Designing a nanobody against a CoA-binding domain protein

The starting design is a nanobody of 118 residues, modelled with its three binding loops (CDR1, CDR2 and CDR3) against a largely nonpolar face of a CoA-binding domain-containing protein from Pseudomonadota.

Target: MGKGNAEMVIGLRRDPGFGPVVMVGMGGILIEVQKDVVFHRAPVSESEAARMLDQLKSKQILNGVRGAPPVDRAALCRMIAAVSRFGAASGDWLQELDLNPVLAGPDGAIAVDCLLISDS

Starting nanobody: QVKLEESGGGLVQAGGSLRLSCAASGRTSDLDAFGWFRQTPGKERELVAAILEGVGVTHYADSVKGRFTISRDNAKSTVYLQMNSLKPEDTAVYYCAALDDEGYYDYWGPGTQVTVSS

A model of the two together, with the target as the first chain:
């Protein structure tokens, strides 16, 4: 794990009752053990994405640890919002999209891996 | 204001290949995704392929999986659709479209005709 980076997960799911739902969480064990994840009905604006980040249990990691600068919250919020809008516009064919890990740092956010499930 | 212009359409024999290009200009920094759609007379426009900006996730309609590939150029102003193993049923007008930051495919090119002969 690189110094100064936050590992995150950004996801999209179609809920049978609520439609597309976007998710953001802290990566690794934190999302599974601590359930450090926030959900919102998609699509979300960048300001709504920022409020989602503020609801994370481990949100202080995003402010930087051990002298590292804060993550680029604007870039992270743009990614969350873009994923949410893509999911909302994709109709029934997009069932699940997971970006895991997303590396968020002072220079932006990068999705390192992704999984897409369609037509399930 | 975003302008999309397709090129690369034409007449091709079944089994052949074409590469469609979509040049995007204007305020493209707020676009979330690009899609290729196609339409035959009397039918609704259908999504063929889509690519999510920045992330590079792609999706394809079942009818074209394994034959078509959507991609971006290094210049980032051009979206491609590589169409291989073309069939007569691929004959259609192909449209490039872009998903805006309000969540709609609001930007469309004028379309390019692809005709696949047997």
């Amino acid at each position: 794990m690189g110094k100064g980076n936050a590992e995150m997960v950004i996801g999209l799911r179609r809920d049978p009752g609520f439609g597309p739902v976007v998710m953001v969480g802290m990566g690794g064990i934190l999302i599974e053990v601590q359930k450090d994840v926030v959900f919102h009905r998609a699509p979300v604006s960048e300001s709504e994405a920022a409020r989602m980040l503020d609801q994370l249990k481990s949100k202080q990691i995003l402010n930087g640890v051990r002298g590292a600068p804060p993550v680029d919250r604007a870039a992270l919020c743009r990614m969350i919002a873009a994923v949410s809008r893509f999911g909302a516009a994709s109709g029934d064919w997009l069932q699940e999209l997971d970006l895991n890990p997303v590396l968020a740092g002072p220079d932006g956010a990068i999705a390192v891996d992704c999984l897409l499930i369609s037509d399930s | 204001q975003v302008k999309l212009e397709e090129s690369g359409g034409g007449l091709v024999q079944a089994g052949g290949s074409l590469r469609l290009s979509c040049a995007a200009s204007g305020r493209t920094s707020d676009l979330d995704a690009f899609g290729w759609f196609r339409q035959t007379p009397g039918k609704e426009r259908e999504l063929v392929a889509a690519i999510l900006e920045g992330v590079g996730v792609t999706h394809y309609a079942d009818s074209v999986k394994g034959r078509f590939t959507i991609s971006r150029d290094n210049a980032k102003s051009t979206v491609y659709l590589q169409m291989n193993s073309l069939k007569p049923e691929d004959t259609a007008v192909y449209y490039c479209a872009a998903l805006d930051d309000e969540g709609y495919y609001d930007y469309w090119g004028p379309g390019t005709q692809v005709t696949v002969s047997s």

Numbering runs sequentially along each chain, not by an antibody scheme. Binder A33, A50, L52 and L99 surround F86 on a target helix. Along that helix, binder D32 touches A82 and forms a salt bridge with R85, while binder L99 and Y105 meet A89. Binder L47 and H59 rest against W93 in a target loop, and binder V55 and V57 reach the target's strands.

All structures and effects here are computed, by comparing predicted interfaces, and none is measured. Each round makes replacements in the parent sequence, the best binder so far.

What does D30G do in CDR1, where the aspartate has no steady contact with the target? It is predicted to strengthen binding greatly, and the variant becomes the parent sequence. G30 only grazes target R85, but other contacts rearrange. Binder L52 gains target V83, binder V57 gains target F86, and binder L99 gains target R85, while binder A33 and L99 loosen from F86. Glycine's flexibility may let the loops settle differently.

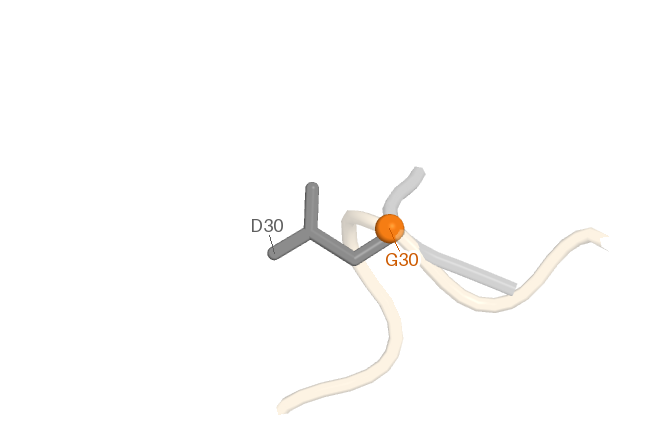
D30G, with no target residue near enough to draw; close-ups show old side chains in gray, new ones in orange and target residues in blue. Here and below, any dashes link polar atoms that lie close in one sampled model; the description keeps to bonds found in a majority of the models.

How does H59M fare in CDR2, where histidine rests on target W93? The calculation strongly disfavors it. The pose shifts, and methionine lies against target F86, L97, C114 and L116 instead. Histidine's contact with W93 may help hold the nanobody in position.

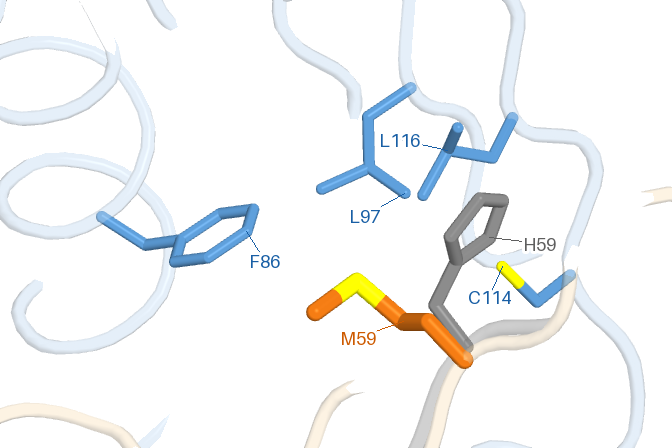
H59M with target F86, L97, C114 and L116, the old binder overlaid on the new pose.

What follows from L52V, which shortens the CDR2 leucine touching target A82, V83 and F86? The variant ranks far lower, and the model finds no reliable placement for it. Valine is just as nonpolar but probably lacks the reach to fill this space.

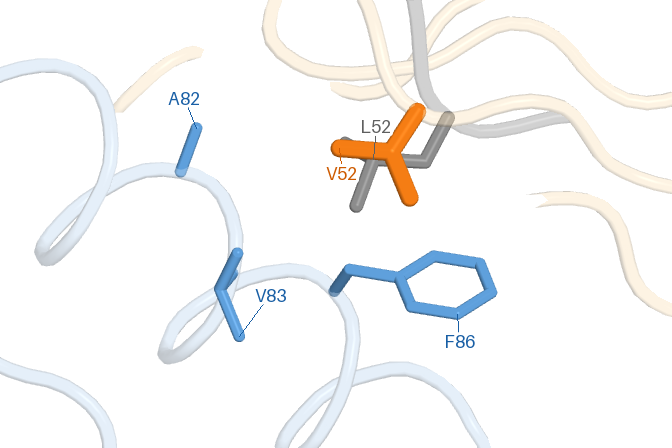
L52V with target A82, V83 and F86.

What happens with A50P and G54I in CDR2, where alanine touches target F86 and glycine has no lasting contact? The pair comes out ahead in the prediction and joins the parent sequence. P50 spans target F86 and W93, I54 meets target M79, and binder V55 gains target V83. Both add nonpolar surface against nonpolar partners, though their separate contributions are unknown.

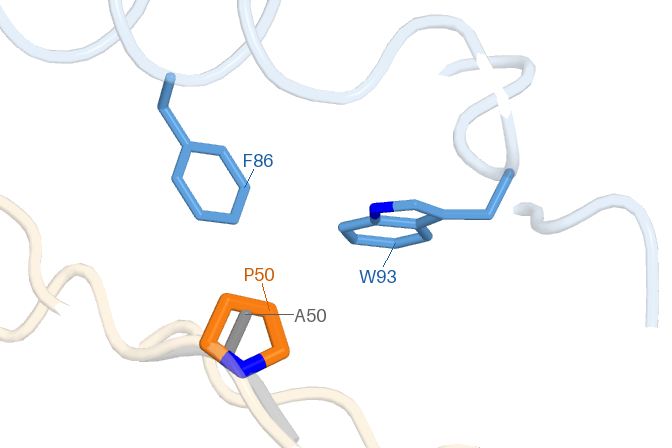
A50P with target F86 and W93.

What about H59L, putting leucine in place of the histidine beside target W93? It is predicted to weaken binding sharply. As with methionine, the pose shifts and the new side chain meets target F86, L97, C114 and L116. Binder L47 gains a backbone hydrogen bond to target W93, but binder L52 and V55 lose target V83. Nonpolar chains at position 59 seem to draw the binder into a less favorable arrangement.

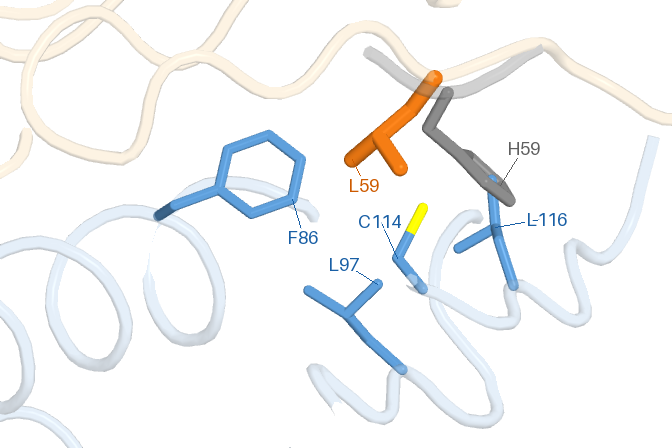
L59 from the H59L replacement with target F86, L97, C114 and L116, the old binder overlaid on the new pose.

How does L52H affect the spot where leucine meets target A82, V83 and F86? It falls far behind in the prediction, with no dependable pose. A polar ring is probably a poor match for this nonpolar patch.

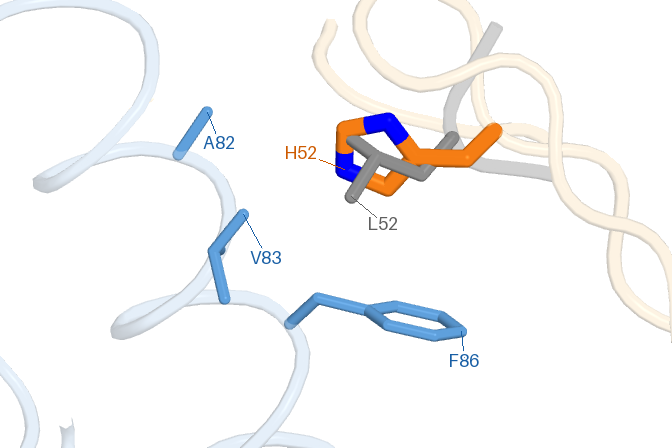
L52H with target A82, V83 and F86.

What comes of L99F in CDR3, where the binder's leucine lies against target R85 and A89? The variant ranks much lower and cannot be docked with confidence. A rigid aromatic ring may be too bulky this close to the helix.

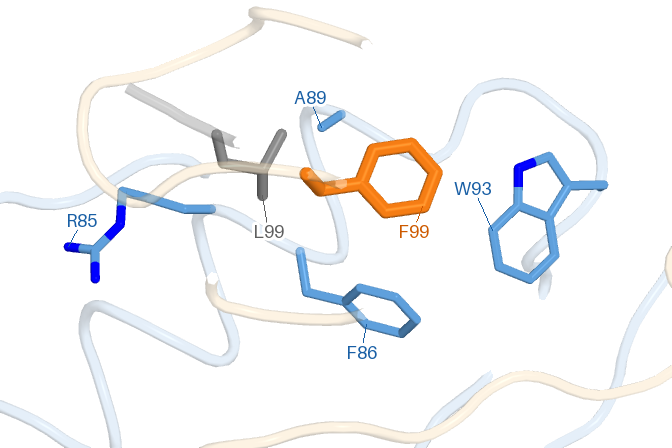
Binder L99F with target R85, F86, A89 and W93.

What do P50G and L52F do together, when proline touches target F86 and W93 and leucine touches target A82, V83 and F86? They are predicted to diminish binding greatly. G50 has no steady partner. F52 keeps leucine's contacts and adds target L97, but binder V55 loses target M79, V83 and A111. The gap at position 50, the added bulk at 52, or both could be responsible.

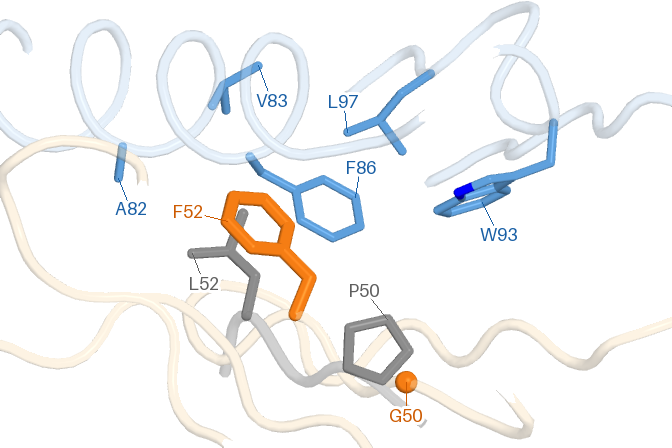
P50G and L52F with target A82, V83, F86, W93 and L97.

How does L99H fare in place of the binder leucine next to target R85 and A89? It is heavily disfavored by the calculation, and its placement is uncertain. Neither ring tried here works in the model, which suggests that leucine's shape matters.

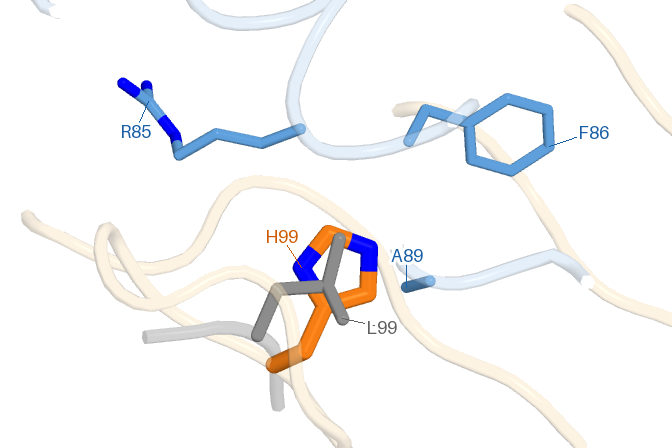
Binder L99H with target R85, F86 and A89.

What is the effect of I54V with L99M, where isoleucine touches target M79 and leucine touches target R85 and A89? The pair ranks far lower. V54 keeps M79, while M99 keeps A89 but loses R85. Binder D101 gains a backbone hydrogen bond to target R85, yet binder L47, L52 and V55 lose target W93, V83 and M79, respectively. Even conservative replacements seem able to disturb the wider fit, though neither is tested alone.

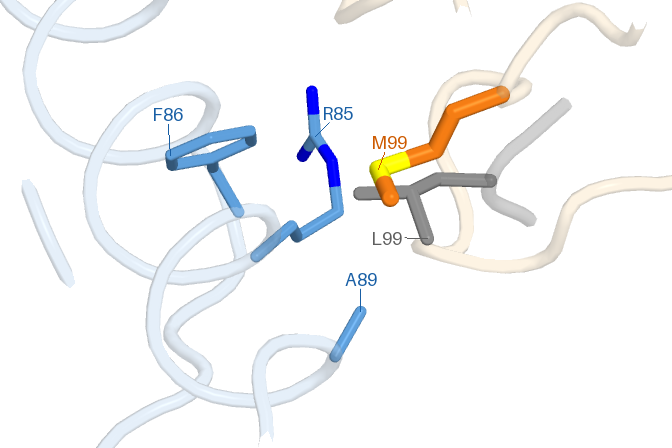
Binder L99M with target R85, F86 and A89.

What if P50H accompanies L99M, changing the proline against target F86 and W93 and the leucine against target R85 and A89? Predicted binding weakens greatly, and no reliable pose emerges. Histidine may crowd the target's aromatic rings, but L99M also appears in the previous round, so P50H cannot be singled out.

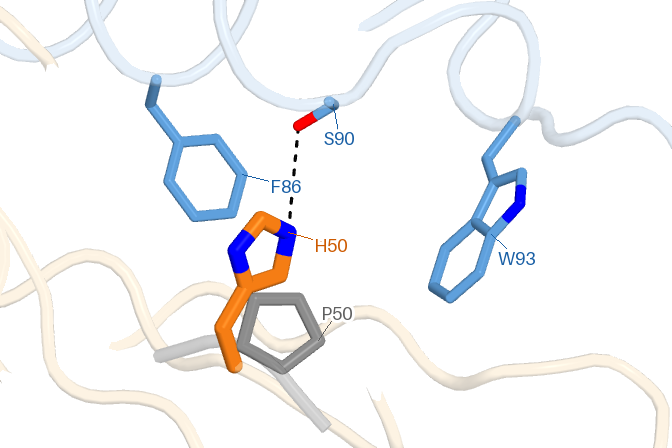
P50H with target F86, S90 and W93.

How do A33T and E102Y fare, with the CDR1 alanine just brushing target F86 and the CDR3 glutamate brushing target P43 and R85? They are predicted to boost binding, and both enter the parent sequence. T33 sits firmly against F86, while Y102 only skims target P43, R85 and A88. Threonine may fill a small gap, but the gain belongs to the pair.

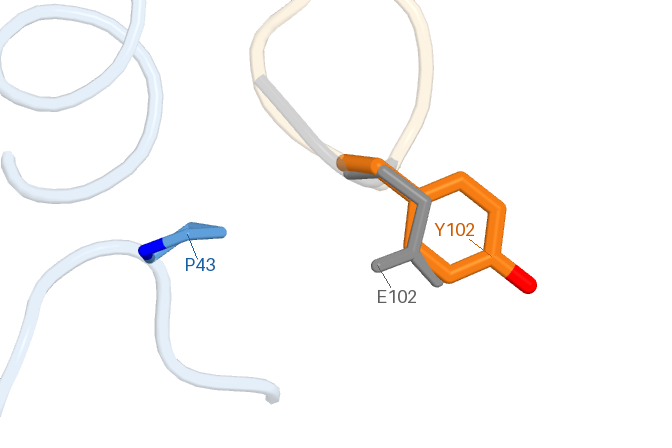
E102Y with target P43.

What does T58E do in CDR2, where threonine lightly touches target L116? The ranking is essentially unchanged, and the parent sequence stays. Glutamate makes the same faint contact, so this position probably faces mostly solvent.

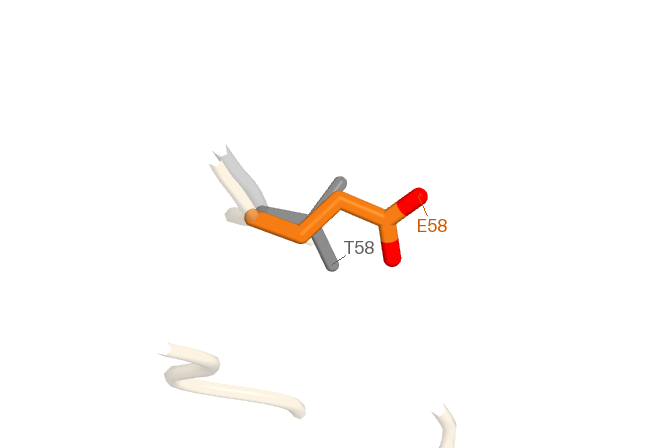
T58E, with no target residue near enough to draw.

What happens when Y105G removes the CDR3 tyrosine resting on target A89? The variant comes out far behind, without a trustworthy pose. The ring probably covers this part of the helix and may also support its own loop.

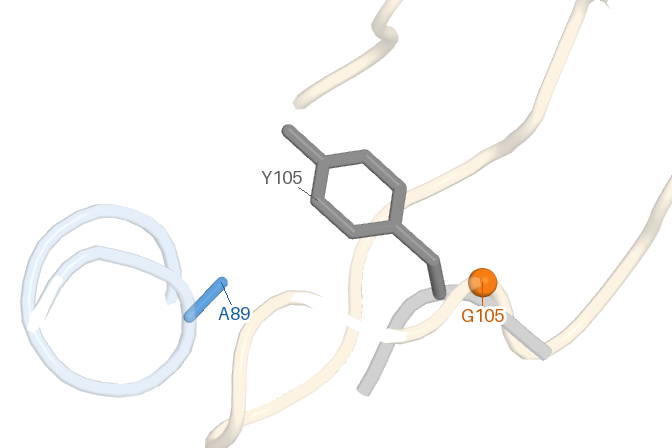
Y105G with target A89, the variant overlaid on the earlier design's pose.

What about T33F and Y102W, where threonine sits against target F86 and tyrosine skims target P43, R85 and A88? The calculation strongly disfavors them and cannot settle on a placement. Both add bulk, and crowding beside F86 is a plausible but unconfirmed cause.

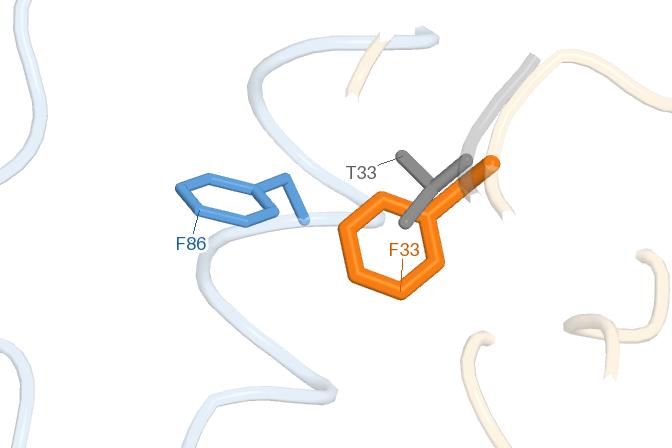
T33F with target F86.

How do G30Y and G103F compare with the two glycines, the first grazing target R85 and the second grazing target R85, A88 and A89? The variant ranks lower. Y30 finds no steady partner. F103 lies against target P43, A88 and A89, but binder Y105 loses A89. The new ring may displace an existing contact, or CDR1 may miss its flexible glycine.

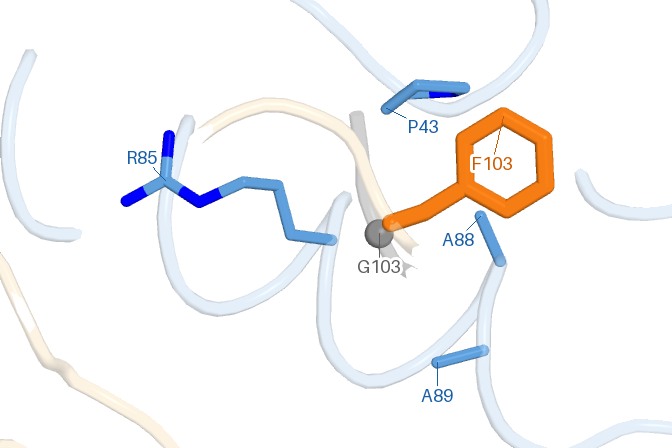
G103F with target P43, R85, A88 and A89.

What does D101T change in CDR3, where aspartate has only a glancing contact with target R85? Predicted binding holds level, and the replacement is not kept. Threonine touches R85 just as lightly, suggesting that the negative charge contributes little.

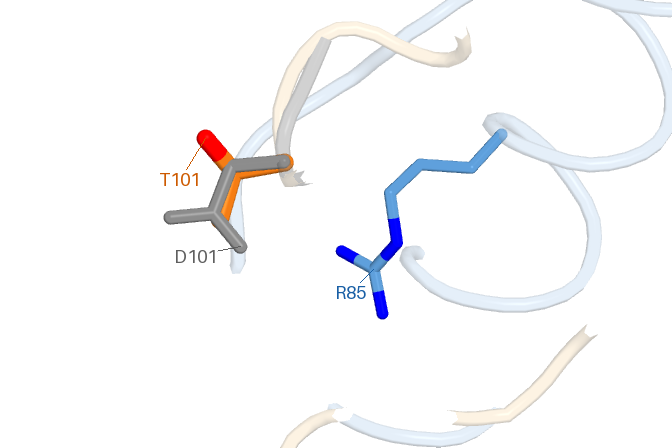
D101T with target R85.

What follows from D32N and Y102F, when aspartate touches target A82 and pairs with target R85, and tyrosine skims target P43, R85 and A88? The pair ranks about the same and is not carried forward. N32 keeps A82 but loses the salt bridge, while F102 makes the same light contacts as tyrosine. Neither the bridge nor the hydroxyl looks essential, although opposing effects could cancel.

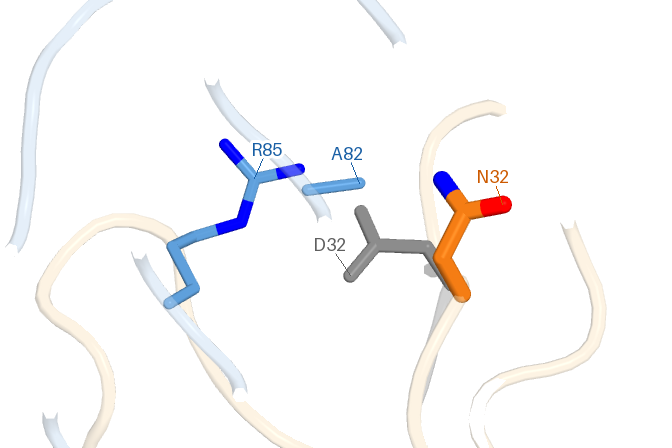
D32N with target A82 and R85.

How do V57Y and D101E fare, with the CDR2 valine against target F86 and L97 and the aspartate grazing target R85? They are predicted to weaken binding markedly. Y57 keeps F86 but trades L97 for target C114 and L116, and E101 still only grazes R85. Binder L47 loses target W93, and binder V55 loses target M79 and V83. Since position 101 tolerates threonine, the bulky tyrosine is the likelier cause, though it is not isolated.

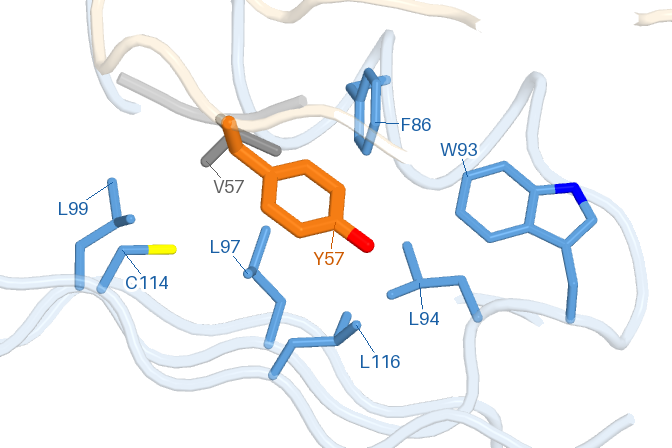
V57Y with target F86, W93, L94, L97, L99, C114 and L116.

The best design carries D30G, A33T, A50P, G54I and E102Y. It ranks far higher than the start, and its interface is predicted with confidence.

Final nanobody: QVKLEESGGGLVQAGGSLRLSCAASGRTSGLDTFGWFRQTPGKERELVAPILEIVGVTHYADSVKGRFTISRDNAKSTVYLQMNSLKPEDTAVYYCAALDDYGYYDYWGPGTQVTVSS

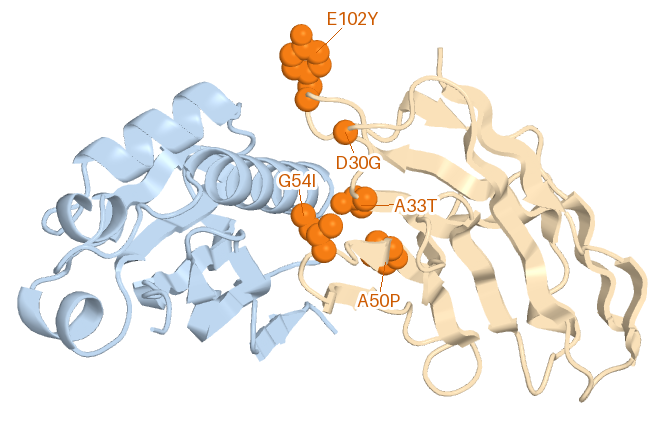
The final complex, with the target in pale blue, the binder in pale orange and side chains that differ from the start as orange spheres.

For this target, the predictions favor a snug, mostly nonpolar fit around F86, built from modest side chains: binder T33, P50, L52 and V57. They favor binder V55 against target M79, V83, L99 and A111, binder L47 and H59 beside target W93, and binder L99 and Y105 over target A89. Glycine is preferred at binder position 30. Binder I54 and Y102 belong to favored pairs, but their own value is uncertain. Binder positions 58 and 101 appear tolerant, and the salt bridge to target R85 seems dispensable.

The predictions argue against shortening binder L52, stripping Y105 to glycine, putting rings at binder positions 52 or 99, or exchanging H59 for methionine or leucine. Large rings at binder positions 33, 50, 57 and 103 are also suspect, though they are tried only in pairs. Added contacts tend to be disfavored when they come at the cost of the existing fit along the target helix.